Interviewer: The target is the bacterial cell division ATP-binding protein FtsE: MLELRHIGKAYANGQRVLTDLSYTLGDKEYVSIMGESGVGKSTLLNLIAGLDTPDSGEILIDGITITSLDDDAATRLRRKQFGFVFQAFHILPYLTLRQNIALPLLLNGAPRKLIEERTTQMLGEIGLHGRGQNFPHQLSGGELQRVAIARALIHRPKLILADEPTGNLDSDTAQQILMLMRTEIKENGASGILVTHSHATATTADKVLVLTKNGLAPIESAHTKDSHQRR

The starting design is an 81-residue minibinder: MKLTPEEKQEYYSQRMVKGQSAQDQRLQELAQRAYDGEPLSPEERAEIRRLGRRAKRRHPLEYEFLYDYYGFDGDDFLDFF

Modelled complex:
Amino acid sequence: MLELRHIGKAYANGQRVLTDLSYTLGDKEYVSIMGESGVGKSTLLNLIAGLDTPDSGEILIDGITITSLDDDAATRLRRKQFGFVFQAFHILPYLTLRQNIALPLLLNGAPRKLIEERTTQMLGEIGLHGRGQNFPHQLSGGELQRVAIARALIHRPKLILADEPTGNLDSDTAQQILMLMRTEIKENGASGILVTHSHATATTADKVLVLTKNGLAPIESAHTKDSHQRR
Amino acid sequence: MKLTPEEKQEYYSQRMVKGQSAQDQRLQELAQRAYDGEPLSPEERAEIRRLGRRAKRRHPLEYEFLYDYYGFDGDDFLDFF
């Protein structure tokens, strides 16, 4: 479970990005966050990941305040408990698919036999059976995103953060990737936050939220009629 | 690094093509041996560190992500394999 308590954040010039933002994400909940460009969606994800510090308020994971962690403790938390899926794949082109997928387990010092077993199983789950020795240049954008999803989940994190994960993909490929990501999040019993400007993307989560200057609210409570039908 | 969406798309497209350099191929050969648990000579360890630093310059957004989110430091590449 993730808890945001009265989060405030401003740019260096004093312009506020987030003001008194509170929200609770439950265990195994998969939510999406929509909002206008520049409203603070990526800022919010960076605060949740511990890559930035809020100006005020707290962030808790399973009752542990993460906003008080030093840099080393925050990095260890990210390695163990977070998975990340971004529009940019962040795949190292000189590593094999297996090596890219295994990175979180390697960084956490997992036994080699466990790494081999999990990466082989995960390659099957993402539809890349027997291709673990391939290199990224041999893959389509959709296949690369399947590898990024596998890497995000290989260490069985509690929380998946996704930021426009299909923004570089055509719509049919995007739909396949979103369904795969949803399936793998659910099978791993993780919670998830999907940030996107696309309503079609957002509705693949269990709940759709809107980020405004006033915080996070369910899209149904903000607009119950016309704004959804225009997409 | 803060890039526009168009600049990000161009950057990533170029990175996929550039990942085929001869230096990246040599780095992969050494990395695969380390990943398999094979011993590397002191000269080979020094080589993988030099190649890792060069790869970091060629792939800055990928290394920035791995460093920021997972603490992967390309200068100490062998410590993870």
């Amino acid at each position: 479970m993730l808890e945001l308590r009265h989060i405030g954040k401003a740019y260096a010039n004093g312009q506020r990005v987030l003001t008194d933002l509170s929200y609770t994400l439950g265990d195994k909940e998969y939510v999406s966050i929509m909002g206008e460009s520049g409203v603070g969606k990526s800022t919010l994800l960076n605060l949740i990941a511990g890559l930035d510090t809020p100006d005020s308020g707290e962030i808790l994971i399973d009752g542990i305040t993460i906003t008080s962690l030093d840099d080393d403790a925050a990095t260890r938390l990210r390695r163990k408990q977070f998975g990340f899926v971004f529009q940019a794949f962040h795949i190292l082109p000189y590593l094999t698919l297996r090596q890219n997928i295994a990175l979180p387990l390697l960084l956490n010092g997992a036994p080699r036999k466990l790494i081999e077993e999990r990466t082989t199983q995960m390659l099957g789950e993402i539809g890349l059976h027997g291709r673990g020795q391939n290199f990224p240049h041999q893959l389509s954008g959709g296949e690369l995103q399947r590898v990024a999803i596998a890497r995000a989940l290989i260490h069985r994190p509690k929380l998946i953060l996704a930021d426009e994960p299909t923004g570089n993909l055509d719509s049919d490929t995007a739909q396949q990737i979103l369904m795969l990501m949803r399936t793998e999040i659910k099978e791993n019993g993780a919670s998830g936050i999907l940030v996107t400007h696309s309503h079609a993307t957002a509705t693949t989560a269990d709940k759709v939220l809107v980020l405004t200057k006033n915080g996070l609210a369910p899209i149904e409570s903000a607009h119950t009629k016309d704004s959804h039908q225009r997409r | 690094m803060k890039l526009t969406p168009e600049e990000k798309q161009e950057y990533y497209s170029q990175r996929m093509v550039k990942g085929q350099s001869a230096q990246d191929q040599r780095l992969q050969e050494l990395a695969q041996r380390a990943y398999d648990g094979e011993p590397l000579s002191p000269e080979e360890r020094a080589e993988i560190r030099r190649l890792g630093r060069r790869a970091k310059r060629r792939h800055p957004l990928e290394y920035e992500f791995l460093y920021d989110y997972y603490g992967f430091d390309g200068d100490d590449f062998l410590d993870f394999f």

How does it sit?

Designer: Its fourth helix lays Phe65, Tyr69 and Tyr70 around FtsE's Phe84, while its Leu27, Ala55 and Tyr63 gather at FtsE's Tyr94. Its Phe72 and Phe80 cover target Leu107. All structures and binding outcomes here are computed, not measured.

Interviewer: What comes of tyrosine in place of the binder's Ala34, with leucine in place of Phe81?

Designer: That variant ranks lower. Tyrosine, like alanine, only grazes target Arg112, and leucine gives up the ring's contact with target Leu95. Binder Gln32 also loses its hydrogen bond to target Gln99.

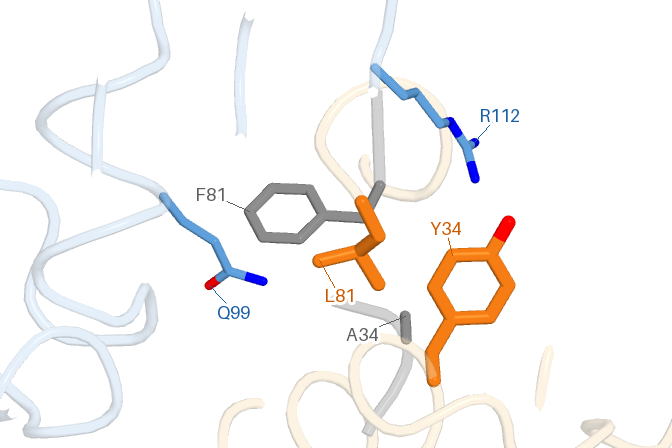
Leucine at 81 and tyrosine at 34 (orange), with the old side chains overlaid (gray), near target Gln99 and Arg112 (blue). In every panel, a dashed line is a polar contact in that particular model; the text follows the consensus of the predictions, so the two can differ.

Interviewer: And tryptophan in place of Tyr35?

Designer: It is predicted to bind better and becomes the parent sequence. This second-helix position keeps its contacts and adds packing against target Arg98, Ala102, Arg112 and Ile115. The larger ring probably covers more nonpolar surface, including the arginines' carbon stems.

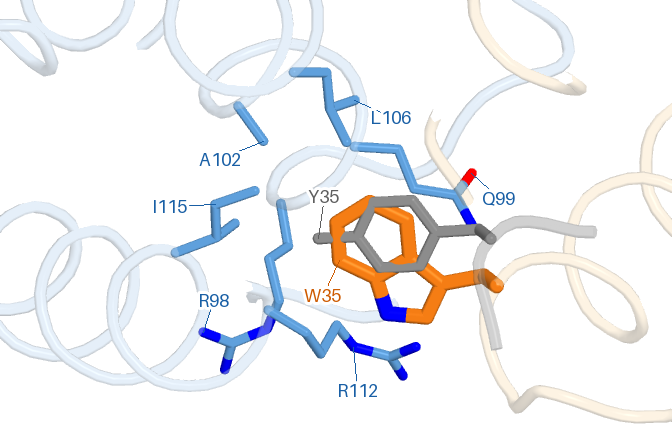
Tryptophan at 35 with target Arg98, Ala102, Arg112 and Ile115.

Interviewer: Glycine in place of Val17, and asparagine in place of Phe65?

Designer: Predicted binding is weaker. Asparagine hydrogen-bonds to target His90 but abandons target Phe84 and Phe86, which likely prefer an aromatic partner. Glycine may also loosen its loop.

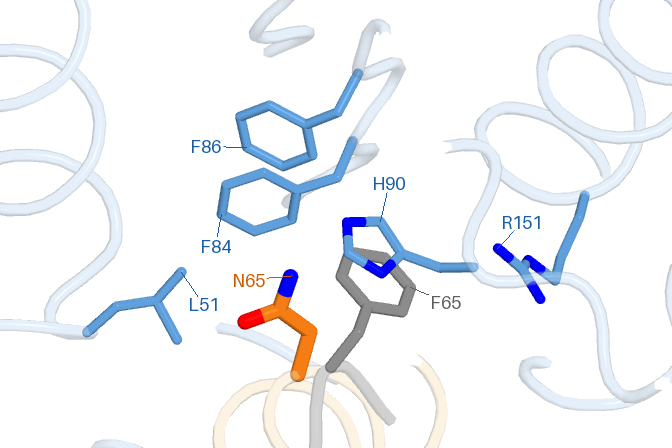
Asparagine at 65 with target Phe84, Phe86 and His90.

Interviewer: What about methionine in place of Gln28, and leucine in place of Tyr70?

Designer: The pair underperforms in silico. Methionine keeps glutamine's partners, target Tyr94 and Phe135. Leucine touches target Pro104 and Leu107 but no longer lies against Arg79 and Phe84, perhaps lacking the ring's reach.

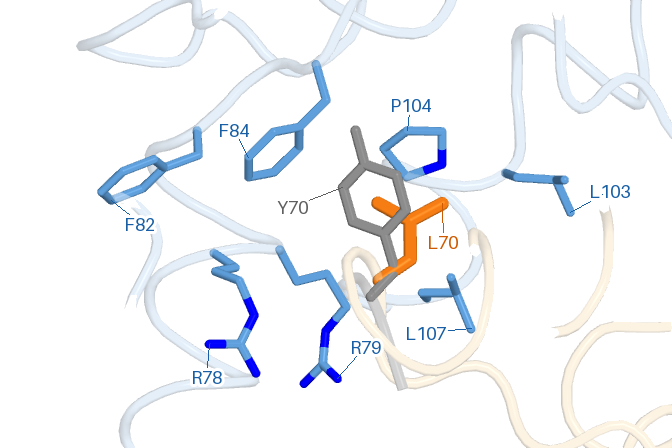
Leucine at 70 with target Arg79, Phe84, Pro104 and Leu107.

Interviewer: Leucine in place of both Val17 and Phe80?

Designer: The variant ranks about level, so the parent sequence stays. Position 17 still has no lasting contact, and either hydrophobic side chain at 80 covers target Leu106 and Leu107.

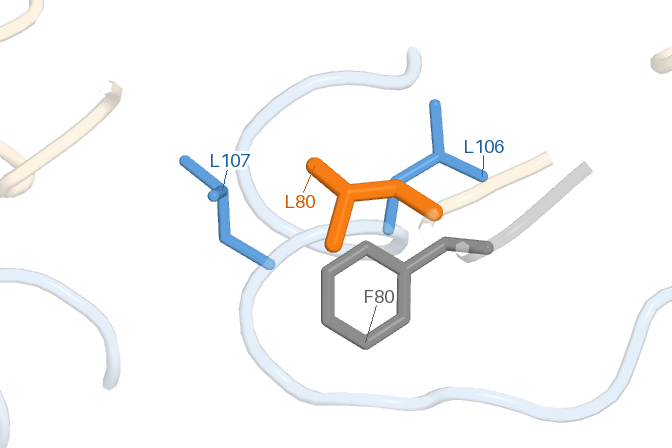
Leucine at 80 beside target Leu106 and Leu107.

Interviewer: Leucine in place of Gln20, with isoleucine in place of Ala31?

Designer: This scores above the parent sequence, and both mutations carry forward. The old residues hardly reach FtsE. Now the loop's leucine meets target Pro93, Tyr94 and Phe135, and the second helix's isoleucine meets target Tyr94 and Leu95. Fuller burial of that hydrophobic loop may explain the gain, though neither mutation can be credited alone.

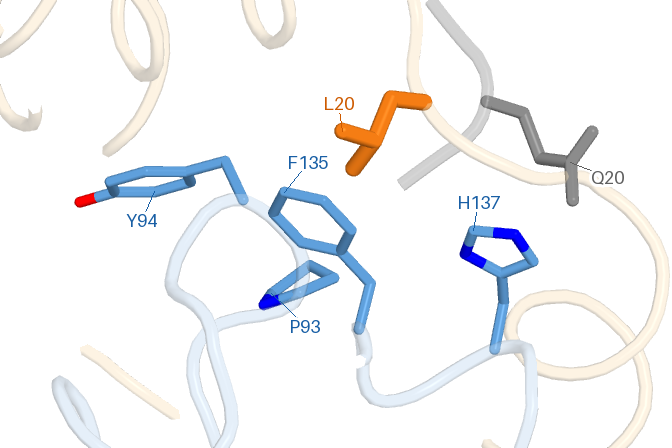
Leucine at 20 with target Pro93, Tyr94 and Phe135.

Interviewer: Glutamine in place of Tyr12, and tyrosine in place of Leu27?

Designer: Predicted binding is essentially unchanged, and neither is kept. Position 12 lets go of target Ala88, while 27 stays against target Tyr94. That tyrosine gains hydrogen bonds from binder Asp24 and His59 but loses packing from Leu20 and Ile31, possibly an even trade.

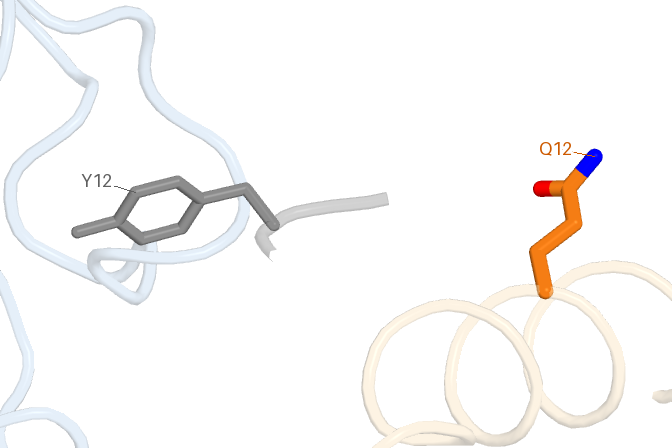
Glutamine at 12, with the old binder overlaid and no target residue close enough to draw.

Interviewer: How about asparagine in place of Lys2, and leucine in place of Gln32?

Designer: They are predicted to bind worse. Position 2 stays off the interface. Leucine cannot make glutamine's hydrogen bond to target Gln99 and only skims the surface, a plausible cause.

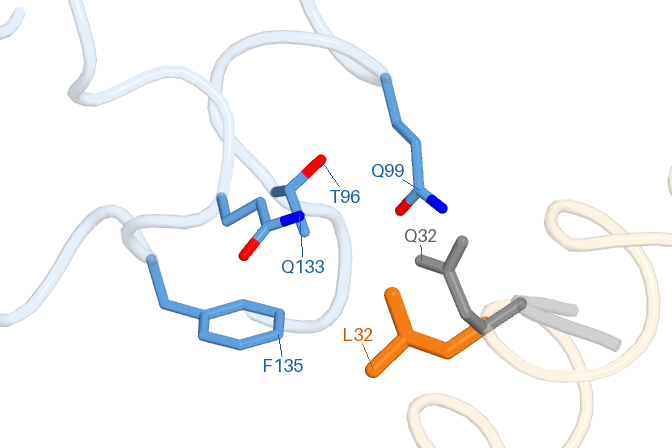
Leucine at 32 with target Thr96, Gln99 and Phe135.

Interviewer: Glycine in place of Pro5?

Designer: It ranks about the same and is not kept. Neither residue at this first-helix position holds a contact with FtsE.

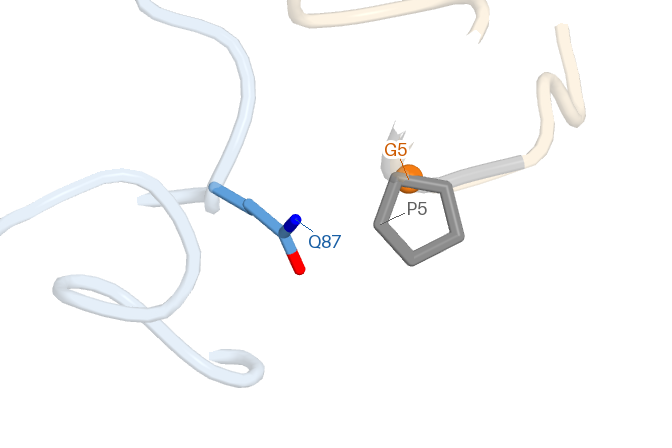
Glycine at 5, shown with target Gln87.

Interviewer: And methionine in place of Gln28 with leucine in place of Tyr70, on the current parent sequence?

Designer: Again the pair ranks lower. Methionine preserves its packing, while position 70 loses target Phe84 and Arg79, this time including its backbone hydrogen bond. That suggests the ring matters, though these mutations are never separated.

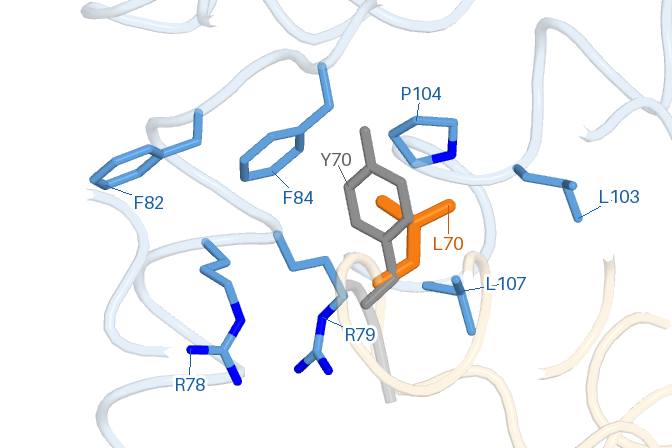
Leucine at 70 amid target Arg79, Phe84, Pro104 and Leu107.

Interviewer: Phenylalanine in place of Glu62, and methionine in place of Asp68?

Designer: This variant scores below the parent sequence. Phenylalanine touches the same target residues as glutamate: His90, Ile91 and Leu92. Methionine reaches target Leu51, but its backbone no longer hydrogen-bonds to target Arg78. Removing two acidic residues from a helix facing target arginines may also hurt.

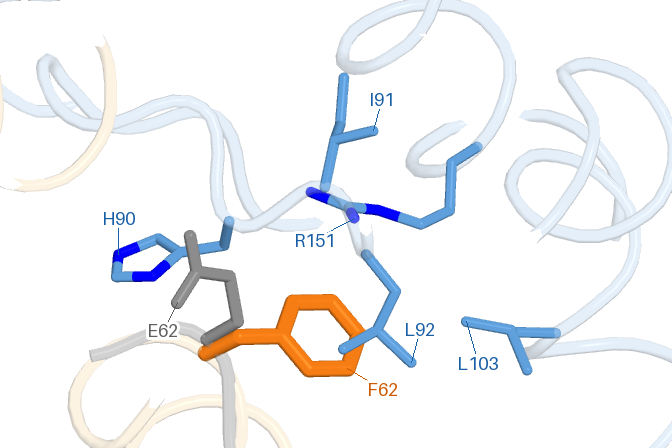
Phenylalanine at 62 with target His90, Ile91 and Leu92.

Interviewer: Arginine in place of Leu20, and tyrosine in place of Trp35?

Designer: Together they are predicted to bind far more weakly. Arginine hydrogen-bonds to target His137 but leaves target Pro93, Tyr94 and Phe135. Tyrosine loses target Arg98, Ala102, Leu106 and Ile115. Uncovering two patches at once probably explains the size of the drop.

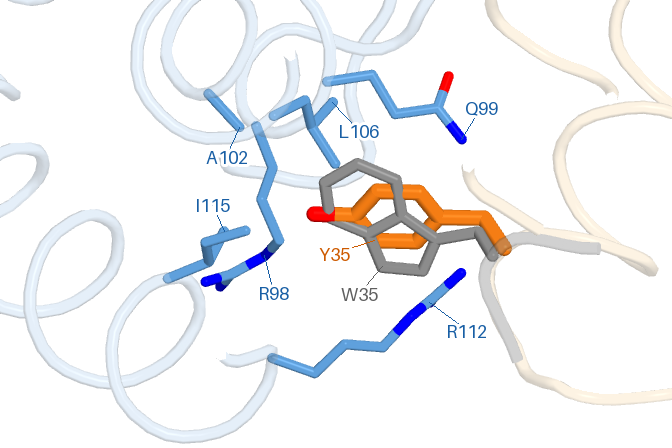
Tyrosine at 35 with target Gln99, Ala102, Arg112 and Ile115.

Interviewer: Histidine in place of Tyr63, and arginine in place of Phe80?

Designer: This variant outperforms the parent sequence in silico and replaces it. Histidine preserves the packing against target Leu92 and Tyr94, and the hydrogen bond to the latter. Arginine still lies on target Leu106 and Leu107 and adds hydrogen bonds to their backbone. These may outweigh repulsion from nearby target Arg79, but histidine could contribute too.

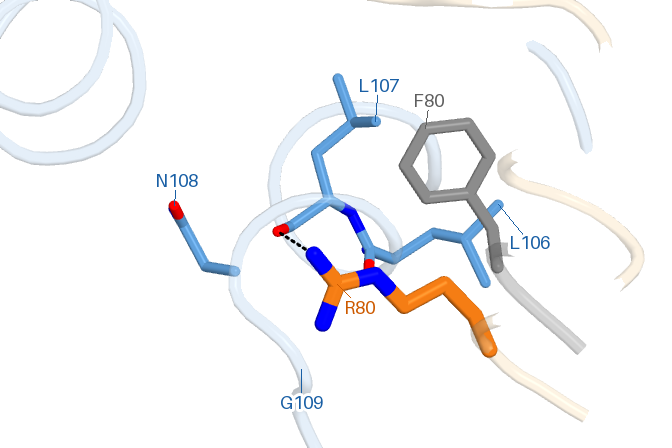
Arginine at 80 with target Leu106, Leu107, Asn108 and Gly109.

Interviewer: Proline in place of Ala55, with valine in place of Phe72?

Designer: That ranks far lower, and the binder shifts on FtsE. Position 55 loses target Tyr94, and proline may distort the third helix. The smaller valine retains target Leu107 but loses Leu92 and Leu103.

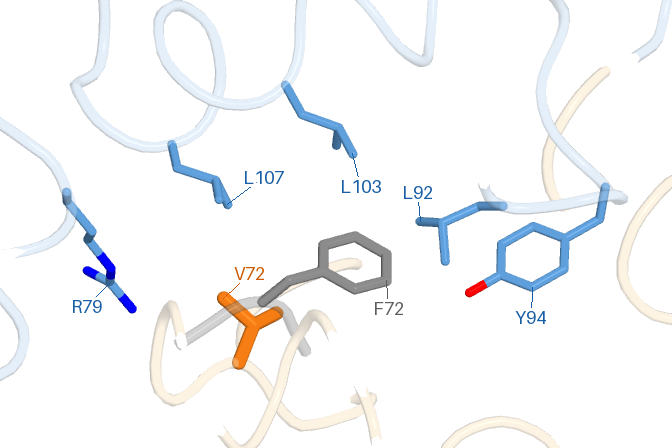
Valine at 72 with target Leu92, Leu103 and Leu107.

Interviewer: Tyrosine in place of Val17, and arginine in place of His63?

Designer: The variant is predicted to bind worse. Tyrosine settles against target His137 and hydrogen-bonds to the backbone of target Leu139. Arginine, however, loses histidine's hold on target Leu92 and Tyr94, a site that seems to suit a ring.

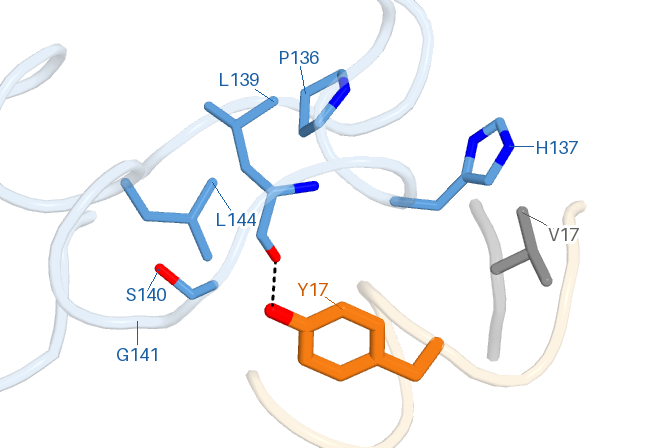
Tyrosine at 17, with the old binder overlaid, near target His137 and Leu139.

Interviewer: Which design ranks highest overall?

Designer: The one with Leu20, Ile31, Trp35, His63 and Arg80. It ranks far above the start, with a confidently predicted interface: MKLTPEEKQEYYSQRMVKGLSAQDQRLQELIQRAWDGEPLSPEERAEIRRLGRRAKRRHPLEHEFLYDYYGFDGDDFLDRF

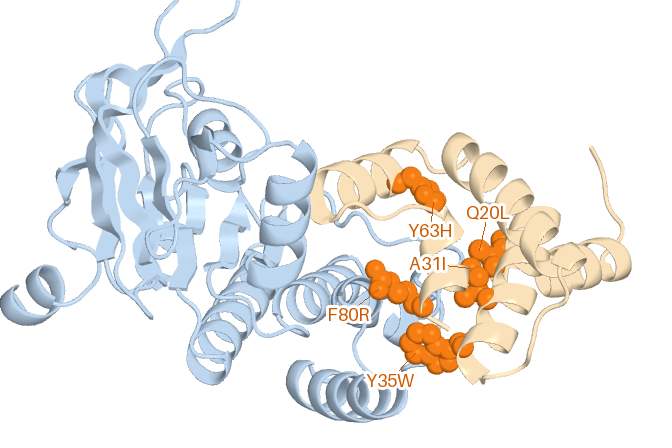
The final complex, with FtsE pale blue, the binder pale orange and the changed side chains as orange spheres.

Interviewer: So what does FtsE want from a binder?

Designer: The predictions favor enclosing target Tyr94 with hydrophobic side chains at binder positions 20, 27 and 31, alanine at 55 and a hydrogen-bonding ring at 63. They favor tryptophan at 35, glutamine at 32 for target Gln99, aromatics at 65, 69 and 70 around target Phe84, and phenylalanine at 72 against the target's leucines. At 80, arginine, alongside His63, offers both packing and hydrogen bonds to the target's backbone.

Most mutations come in pairs, so individual blame is uncertain. Still, the predictions argue against shrinking the rings at 35, 65, 70 and 72, putting arginine at 20 or 63 or proline at 55, and making Gln32, or Glu62 and Asp68 together, hydrophobic.